# Substitutions in an antibody Fv against a DUF5678 protein

The target was the DUF5678 domain-containing protein from Candidatus Dojkabacteria.

Target sequence: MYHAIILENSLTDPDSFLEEYVPFAIKHLTDSGWIVQGVEVKDSEIDAFTAALQEQMQQGPWYNHMYNESGELTIVFKDRIYRVETPDDIMPVWEYAKELNIPEEQLQFEPASFEEEEEFFTNGSAD

Starting Fv, numbered sequentially along each chain: VH: QVQLVQSGAEVKKPGASVKVSCKASGYTFTSHNIHWVRQAPGQGLEWMGEINVRKDKTNYNEKFKSRVTMTRDTSTSTVYMELSSLRSEDTAVYYCARVRKLWYFDLWGQGTTVTVSS VL: DIQMTQSPSSLSASVGDRVTITCRASQGIAIFLAWYQQKPGKAPKLLIYSASKLQTGVPSRFSGSGSGTDFTFTISSLQPEDIATYYCQQTFTSHQTFGQGTKLEIK

Predicted structure:
């Protein structure tokens, strides 16, 4: 089972793309007005989901991410996909994100595990 | 209760080995790597290595690579660190720690004192 | 290996003082820096992660800032229970390294 953390603002048509999924959580980011959804995706569907997600992403400084119960992290940019298990795996992601002018403080990939979800989503009530 | 509970203090002779256990409870054991960090008396923290609990895959600090072995037992939710060919400078408190929020140690064991004396 | 250098090595301050500790990396580590508190005879405790994010349950008088090579840890109003040694840690590489520590005492 995967949980995908989707920034709605990264998508060309988030309402259409996300309609097929029941979110397990939604967070409204107060400062930006951005909306983050957590969606559950079966292991058998993750490859098709990732391809559809990447297709729906806008060009530009956007990423979305997903993880499974083993803690494997996948980071999806419009033109790149990275799999991260150790800090050394993050170096290429950091370099590519820098080329896209993504601020370093956004490269935290929160939440990154099922255990972190409650903390992330419960402290982000909508304004 | 989320915790890491380590085995008790050990007194060893030079040349012996020590095996420290670290039992996890209150979270999904296979979802997080376990790291080992030691602290000699009056000194700072020194990273020894890590084990990927799910994959049973290790990564060691080169300083210890020839003498350290980290293993896990998923049936008891326990990680082990064995340090062989002990020397007096291996006298330290040994900690296990869980990685969360990518790569930060949010949960530490209570520490295991290992004393190596002639 | 990435070397982490803390300043100062030790510090005495009064209750209510603003305390600042710095940490410098030997190369760029982006924001992959944590701050830990270790009280005598206890295991370290995570206070700050990702250079500036406060761990759950940690008092708001603790804060962190910086990116790249230069990082700062601040206690806005020192309390008696803040007697500890403080460590920074880089997690930019799999071989993780800690600063040498800063011992904080109350006058």
């Amino acid at each position: 089972m995967y949980h995908a953390i989707i920034l709605e603002n990264s998508l060309t048509d988030p309402d259409s793309f996300l309609e097929e999924y029941v979110p397990f959580a939604i967070k409204h980011l107060t400062d930006s007005g951005w909306i983050v959804q957590g969606v559950e995706v079966k292991d058998s569907e993750i490859d098709a989901f990732t391809a559809a997600l990447q297709e729906q992403m806008q060009q530009g400084p956007w990423y979305n991410h997903m993880y499974n119960e083993s803690g494997e992290l996948t980071i999806v940019f419009k033109d790149r996909i990275y799999r991260v298990e150790t800090p050394d795996d993050i170096m290429p992601v950091w370099e590519y994100a820098k080329e896209l002018n993504i601020p370093e403080e956004q490269l935290q990939f929160e939440p990154a595990s099922f255990e972190e979800e409650e903390e992330f989503f419960t402290n982000g009530s909508a304004d | 209760q989320v915790q890491l509970v380590q085995s008790g203090a050990e007194v060893k002779k030079p040349g012996a080995s020590v095996k420290v256990s670290c039992k996890a409870s209150g979270y999904t054991f296979t979802s997080h790597n376990i790291h080992w960090v030691r602290q000699a008396p009056g000194q700072g923290l020194e990273w020894m290595g890590e084990i990927n609990v799910r994959k049973d895959k290790t990564n060691y600090n080169e300083k210890f690579k020839s003498r350290v072995t980290m293993t896990r037992d998923t049936s008891t939710s326990t990680v082990y660190m064995e340090l062989s060919s002990l020397r007096s400078e291996d006298t330290a408190v040994y900690y296990c720690a869980r990685v969360r929020k990518l790569w930060y140690f949010d949960l530490w064991g209570q520490g295991t004192t290992v004393t190596v004396s002639s | 290996d990435i070397q982490m250098t803390q300043s100062p090595s030790s510090l005495s301050a009064s209750v209510g003082d603003r305390v600042t500790i710095t940490c410098r990396a030997s190369q760029g580590i982006a924001i992959f820096l944590a701050w830990y508190q270790q009280k005598p005879g206890k295991a370290p405790k995570l206070l700050i992660y990702s250079a500036s994010k406060l761990q759950t349950g940690v008092p708001s008088r603790f804060s962190g800032s910086g990116s790249g090579t230069d990082f700062t840890f601040t206690i806005s109003s020192l309390q008696p229970e803040d007697i500890a040694t403080y460590y920074c840690q880089q997690t930019f590489t799999s071989h993780q390294t800690f600063g040498q520590g800063t011992k904080l005492e109350i006058k």

All structures were modelled, and every effect on binding is a prediction rather than a measurement.

## Loops facing the target's Glu69, Ser70 and Met91

The predicted binding verdict on H:S31I was no appreciable change (H: and L: mark the binder's heavy and light chains; target residues have no prefix). In CDR-H1, H:Ser31 had donated a hydrogen bond to the backbone of Glu69. Isoleucine, which has no hydroxyl, only grazed Glu69, Gly71, Ser113 and Glu115. The bond therefore seemed to contribute little, and the starting design remained the baseline.

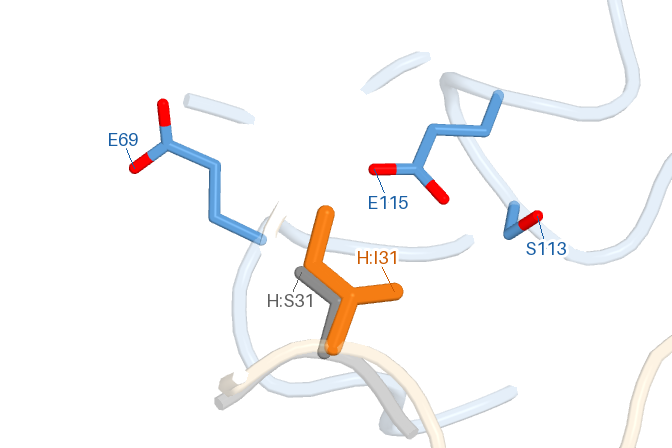
H:S31I, with the old side chain in gray, the new one in orange, and the target's Glu69, Ser113 and Glu115 in blue. These views use one predicted model apiece and draw its polar contacts as dashes; a bond that most other predictions lack is treated as absent in the text.

Carrying L:F92E, the binder was predicted to bind worse than the baseline. L:Phe92 in CDR-L3 had rested against Met91, but the mutant could not be placed reliably, so its contacts were unknown. A carboxylate was plausibly a poor match for a methionine on an already acidic surface.

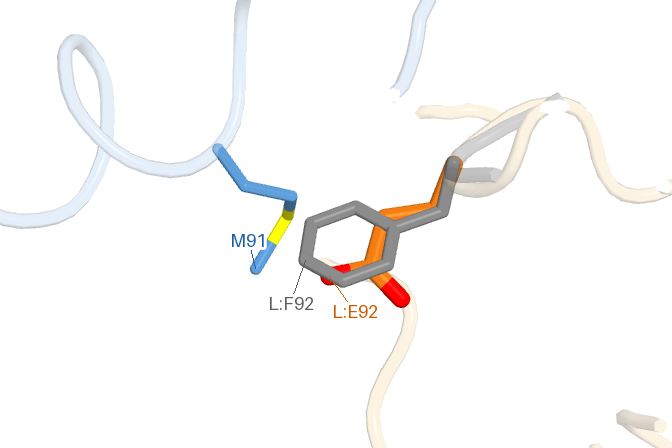
L:F92E beside the target's Met91.

The interaction made by the H:R54G and L:Y49T double mutant kept about the predicted strength of the baseline. H:Arg54 in CDR-H2 had lain against Ser70, and the framework residue L:Tyr49 had hydrogen-bonded to Glu110. Neither smaller replacement held a lasting contact, while H:Leu102 gained packing against Gln108. Either the original contacts were dispensable or the new one offset their loss. The pair was not kept.

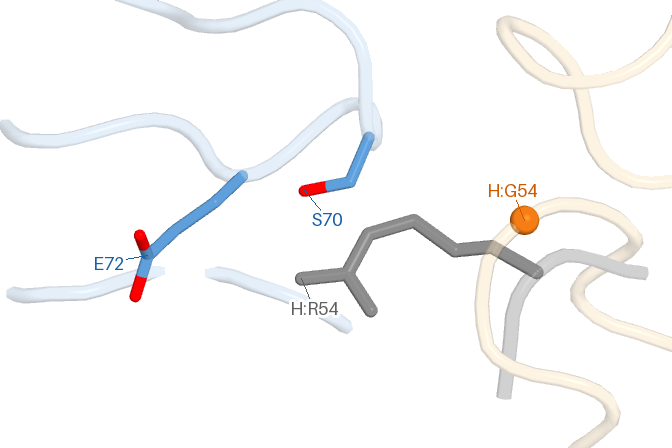
H:R54G with the target's Ser70 and Glu72.

## Acidic patches and their neighbors

For H:R100N with L:K53R, the computed verdict was weaker binding. H:Arg100 in CDR-H3 had bonded to the Glu115 backbone, leaned on Glu116 and formed a salt bridge with Glu119. L:Lys53 in CDR-L2 had lain against Gln108 and paired with Glu110. The mutant gave no dependable pose. Asparagine gives up both charge and reach, whereas arginine preserves lysine's charge, so the heavy-chain substitution was the likelier cause, although neither was tested alone.

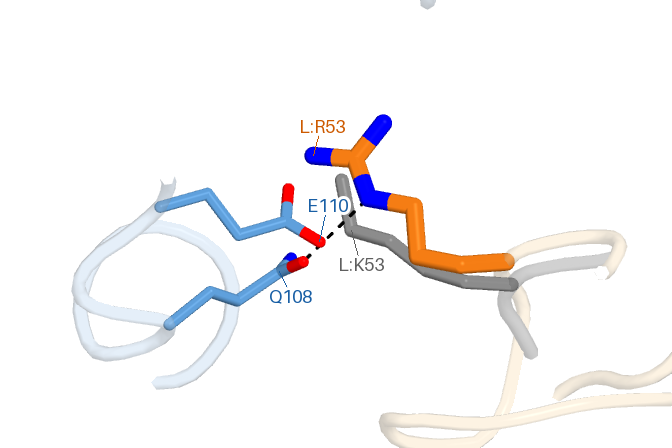
L:K53R with the target's Gln108 and Glu110.

With L:S94K, the binder was expected to bind less well than the baseline. L:Ser94 in CDR-L3 had hydrogen-bonded to Asp88 through both its backbone and its side chain, and the mutant's placement was uncertain. Although lysine complements aspartate in charge, its long side chain probably could not reproduce this close arrangement.

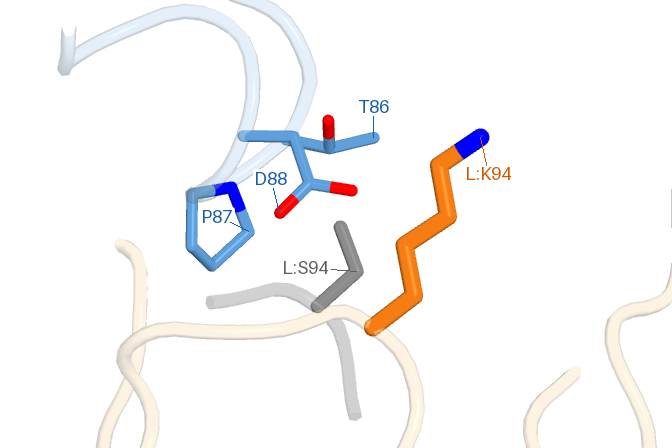
L:S94K with the target's Thr86, Pro87 and Asp88.

The modelled interaction of the L:S94Y mutant lost a great deal of strength against the baseline. Again, no reliable pose emerged to replace the serine's hold on Asp88. Tyrosine retains a hydroxyl but carries it at the far end of a bulky ring. Together with the lysine result, this suggested a site with room for only a short side chain.

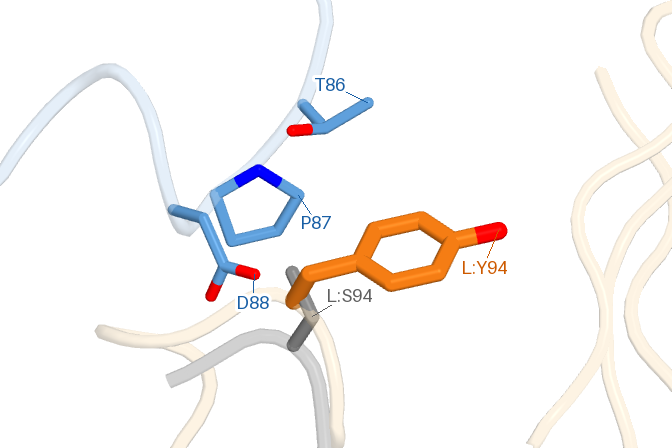
L:S94Y with the target's Thr86, Pro87 and Asp88.

Predicted binding held steady with L:I31L. In CDR-L1, L:Ile31 had packed against Glu104 and Gln108, and leucine met Glu104 and Glu105 instead. L:Ser94 gained a hydrogen bond to the Asp88 backbone, while L:Tyr49 lost its bond to Glu110. The two similarly sized aliphatic residues appeared interchangeable, and isoleucine was retained.

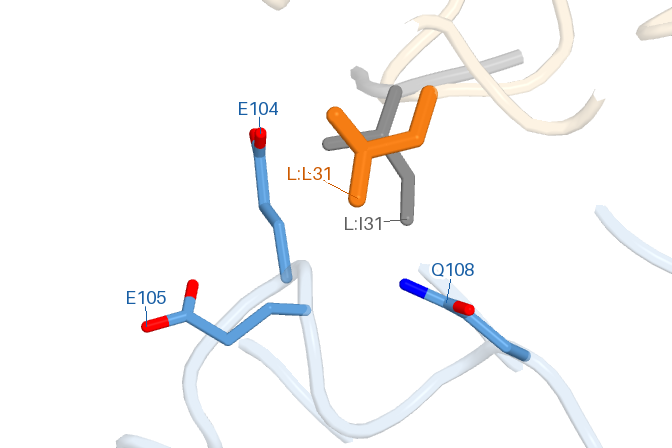
L:I31L with the target's Glu104, Glu105 and Gln108.

Carrying L:T56H and L:F92Y, the binder was computed to bind worse than the baseline. L:Thr56 in CDR-L2 had hydrogen-bonded to Glu119, and L:Phe92 had contacted Met91. The new contacts could not be assigned with confidence. Histidine may have disrupted the hydrogen bond, or tyrosine may have added unwelcome bulk, but the two effects could not be separated.

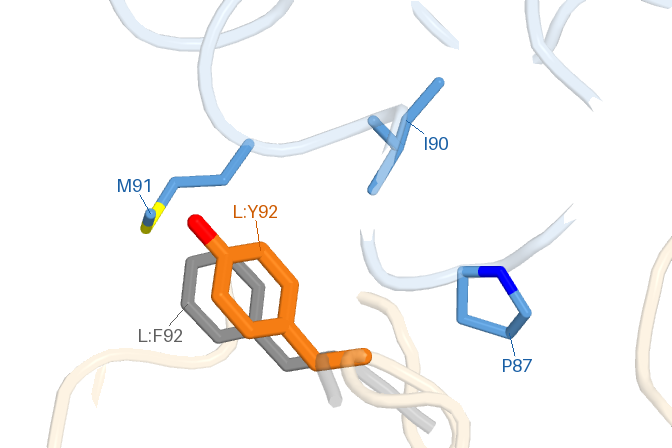
L:F92Y with the target's Pro87, Ile90 and Met91.

The interaction made by the H:R54N mutant roughly matched the baseline in predicted strength. Asparagine preserved the packing against Ser70 and added a hydrogen bond to it. As with the earlier glycine, removing this arginine had no evident cost, which implied that its charge mattered little. The baseline was unchanged.

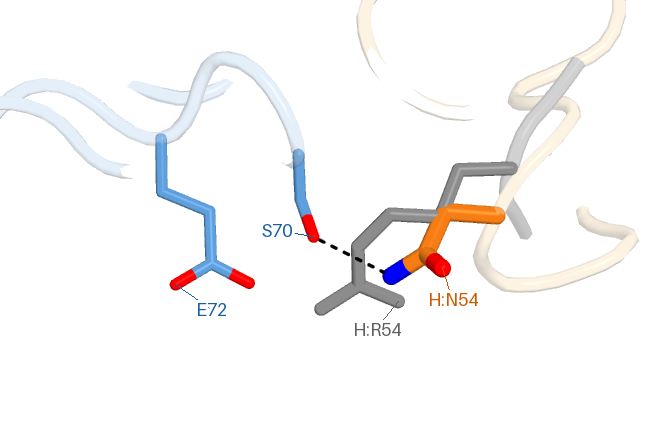
H:R54N with the target's Ser70 and Glu72.

## CDR-H3 and CDR-L3

For H:L102H with L:F92L, the predicted verdict was much weaker binding. H:Leu102 in CDR-H3 had made a hydrophobic contact with Leu73, as L:Phe92 had with Met91, and the mutant found no convincing orientation. A polar imidazole may have suited the leucine's site poorly, but the loss could not be assigned to either substitution.

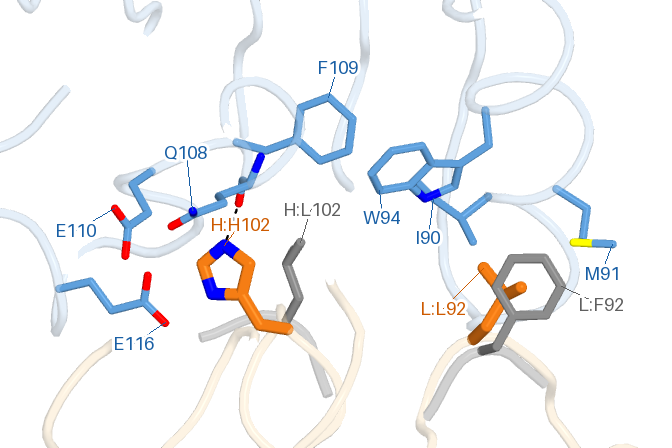
H:L102H and L:F92L among the target's Ile90, Met91, Trp94, Gln108, Phe109, Glu110 and Glu116.

With L:T93A, the binder was predicted to bind worse than the baseline. L:Thr93 in CDR-L3 had only brushed Pro87 and Asp88, and the mutant's pose was unresolved. Such light contacts did not explain the loss. Threonine may instead have helped shape the loop that presents L:Ser94.

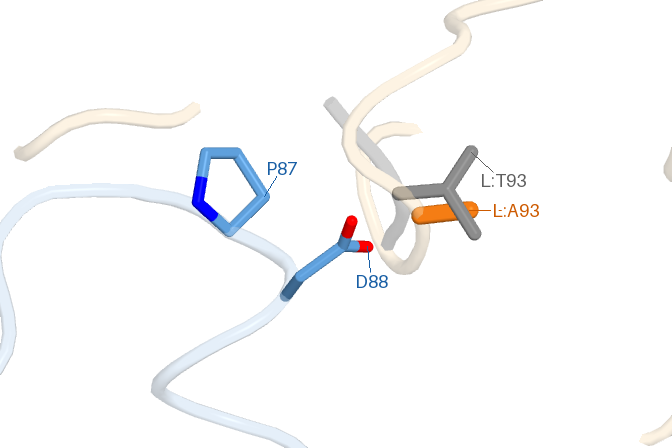
L:T93A with the target's Pro87 and Asp88.

The modelled interaction of the L:F92S mutant gained a great deal of strength over the baseline. Serine still lay against Met91. In CDR-L1, L:Ala30 now also reached Met91, and L:Phe32 reached both Met91 and Trp94, although L:Ser50 lost its packing against Gln108. Removing the ring probably let CDR-L1 settle onto the hydrophobic face of this helix, something the larger, charged glutamate may not have allowed. This mutant became the baseline.

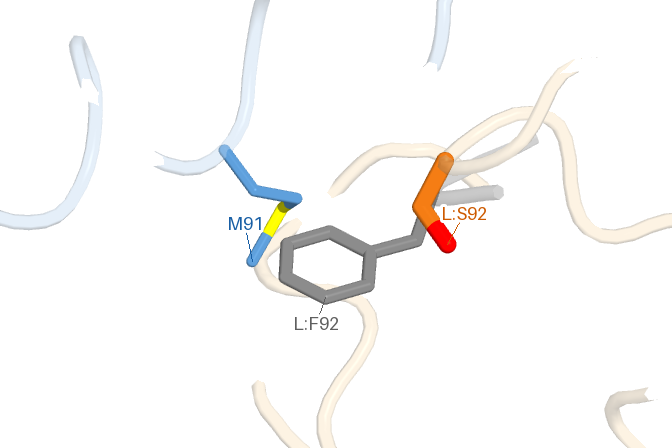
L:F92S beside the target's Met91.

## CDR-H1 and the loops around the target's Pro87

On the new baseline, the computed verdict on H:S31N was weaker binding. H:Ser31 had by now only skimmed Glu69, and asparagine made similarly faint contact with Glu69 and Glu115. Elsewhere, H:Leu102 lost its packing against Ala112 and L:Tyr49 its hydrogen bond to Glu110. The local contacts explained little, but the distant losses hinted at a shift in how the Fv sat.

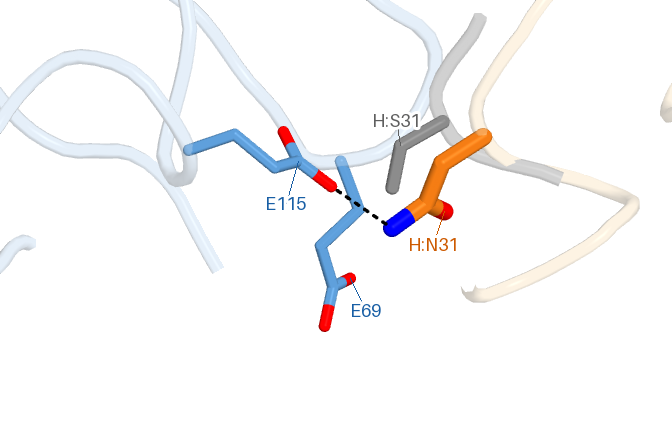
H:S31N with the target's Glu69 and Glu115.

Carrying H:S31R and H:W103Y, the binder was predicted to bind far worse than the baseline. Unlike serine, H:Arg31 formed salt bridges with Glu69 and Glu115 and lay against Phe114 and Glu115. However, H:Trp103 in CDR-H3 had covered Val84, Thr86, Pro87 and Ile90, and tyrosine retained only Ile90. L:Ser94 gained a hydrogen bond to Thr86, while the same H:Leu102 and L:Tyr49 contacts were lost as with H:S31N. The salt bridges apparently could not repay the lost packing, although either substitution could have contributed to the decline.

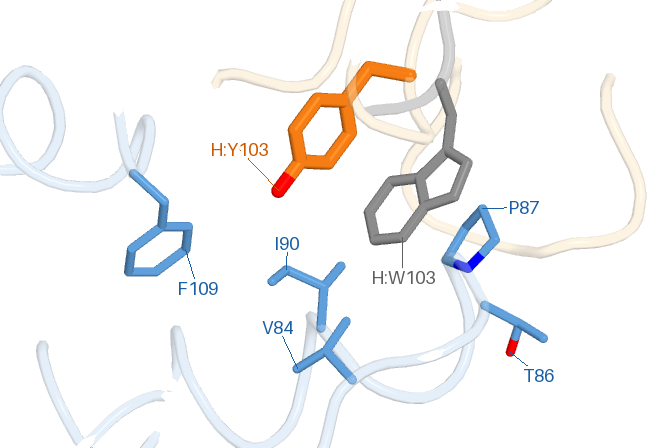
H:W103Y with the target's Val84, Thr86, Pro87, Ile90 and Phe109.

The interaction made by the H:Y27S and L:Q96R double mutant gained predicted strength over the baseline. H:Tyr27 in CDR-H1 had grazed Glu115, and serine made no persistent contact. L:Arg96 in CDR-L3 only brushed Pro87, as glutamine had. The larger changes lay elsewhere: H:Ser31 gained packing against Glu69 and a hydrogen bond to Glu115, and H:His32 traded its Glu115 bond for packing against Ser113. The salt bridges from H:Arg98 to Glu115 and from H:Arg100 to Glu119 were lost.

This mixed exchange did not clearly explain the gain. A resettled CDR-H1 or extra positive charge near an acidic target may have helped, but neither substitution was isolated. Both were kept.

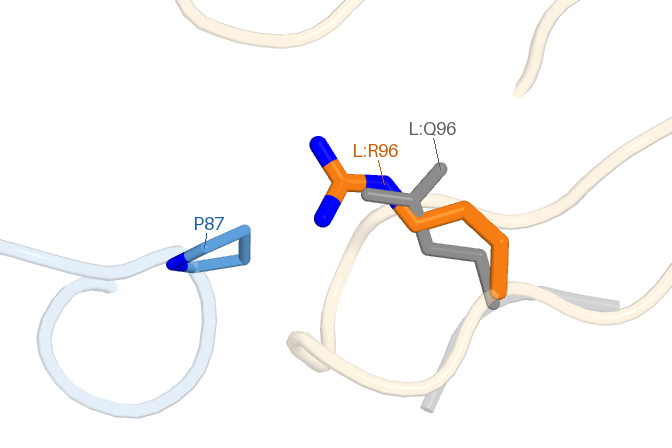
L:Q96R beside the target's Pro87.

## The interface as a whole

The best design combined L:F92S, H:Y27S and L:Q96R. It was predicted to bind far better than the starting Fv, and its interface was modelled with confidence.

Final Fv: VH: QVQLVQSGAEVKKPGASVKVSCKASGSTFTSHNIHWVRQAPGQGLEWMGEINVRKDKTNYNEKFKSRVTMTRDTSTSTVYMELSSLRSEDTAVYYCARVRKLWYFDLWGQGTTVTVSS VL: DIQMTQSPSSLSASVGDRVTITCRASQGIAIFLAWYQQKPGKAPKLLIYSASKLQTGVPSRFSGSGSGTDFTFTISSLQPEDIATYYCQQTSTSHRTFGQGTKLEIK

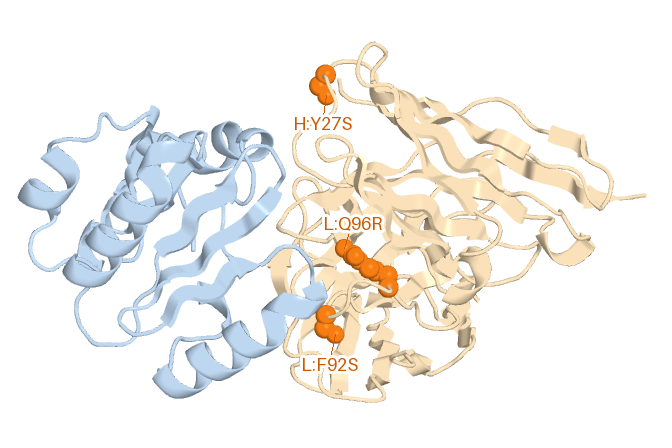
The final complex, with the target in pale blue, the binder in pale orange and the side chains changed from the start as orange spheres.

The predictions favored close hydrophobic packing on the target's Pro87, Ile90, Met91 and Trp94. This came from large aromatics at H:Trp103 and L:Phe32, aliphatic residues at L:Ala30 and L:Ile31, and a small, neutral L:Ser92 that seemed to leave room. H:Leu102 supplied further nonpolar contact with Phe109 and Ala112.

Around this core, the favored design met the target's acids with short hydroxyl residues and lysines. L:Ser94 bonded to Asp88, H:Ser31 to Glu115 and L:Thr56 to Glu119, while H:Lys55 paired with Glu72 and Glu85, and H:Lys101 with Glu110 and Glu119. H:Ser27 and L:Arg96 were supported only as a pair, and H:Arg54 tolerated change.

The predictions disfavored long or bulky replacements for L:Ser94, as well as L:F92E, L:T93A and H:S31N. Less directly, the double mutants argued against replacing H:Arg100, H:Leu102, H:Trp103 or L:Thr56. Despite the target's acidity, added positive charge did not reliably improve predicted binding, and the models favored preserving the packing and the hydrogen bonds to Asp88 first.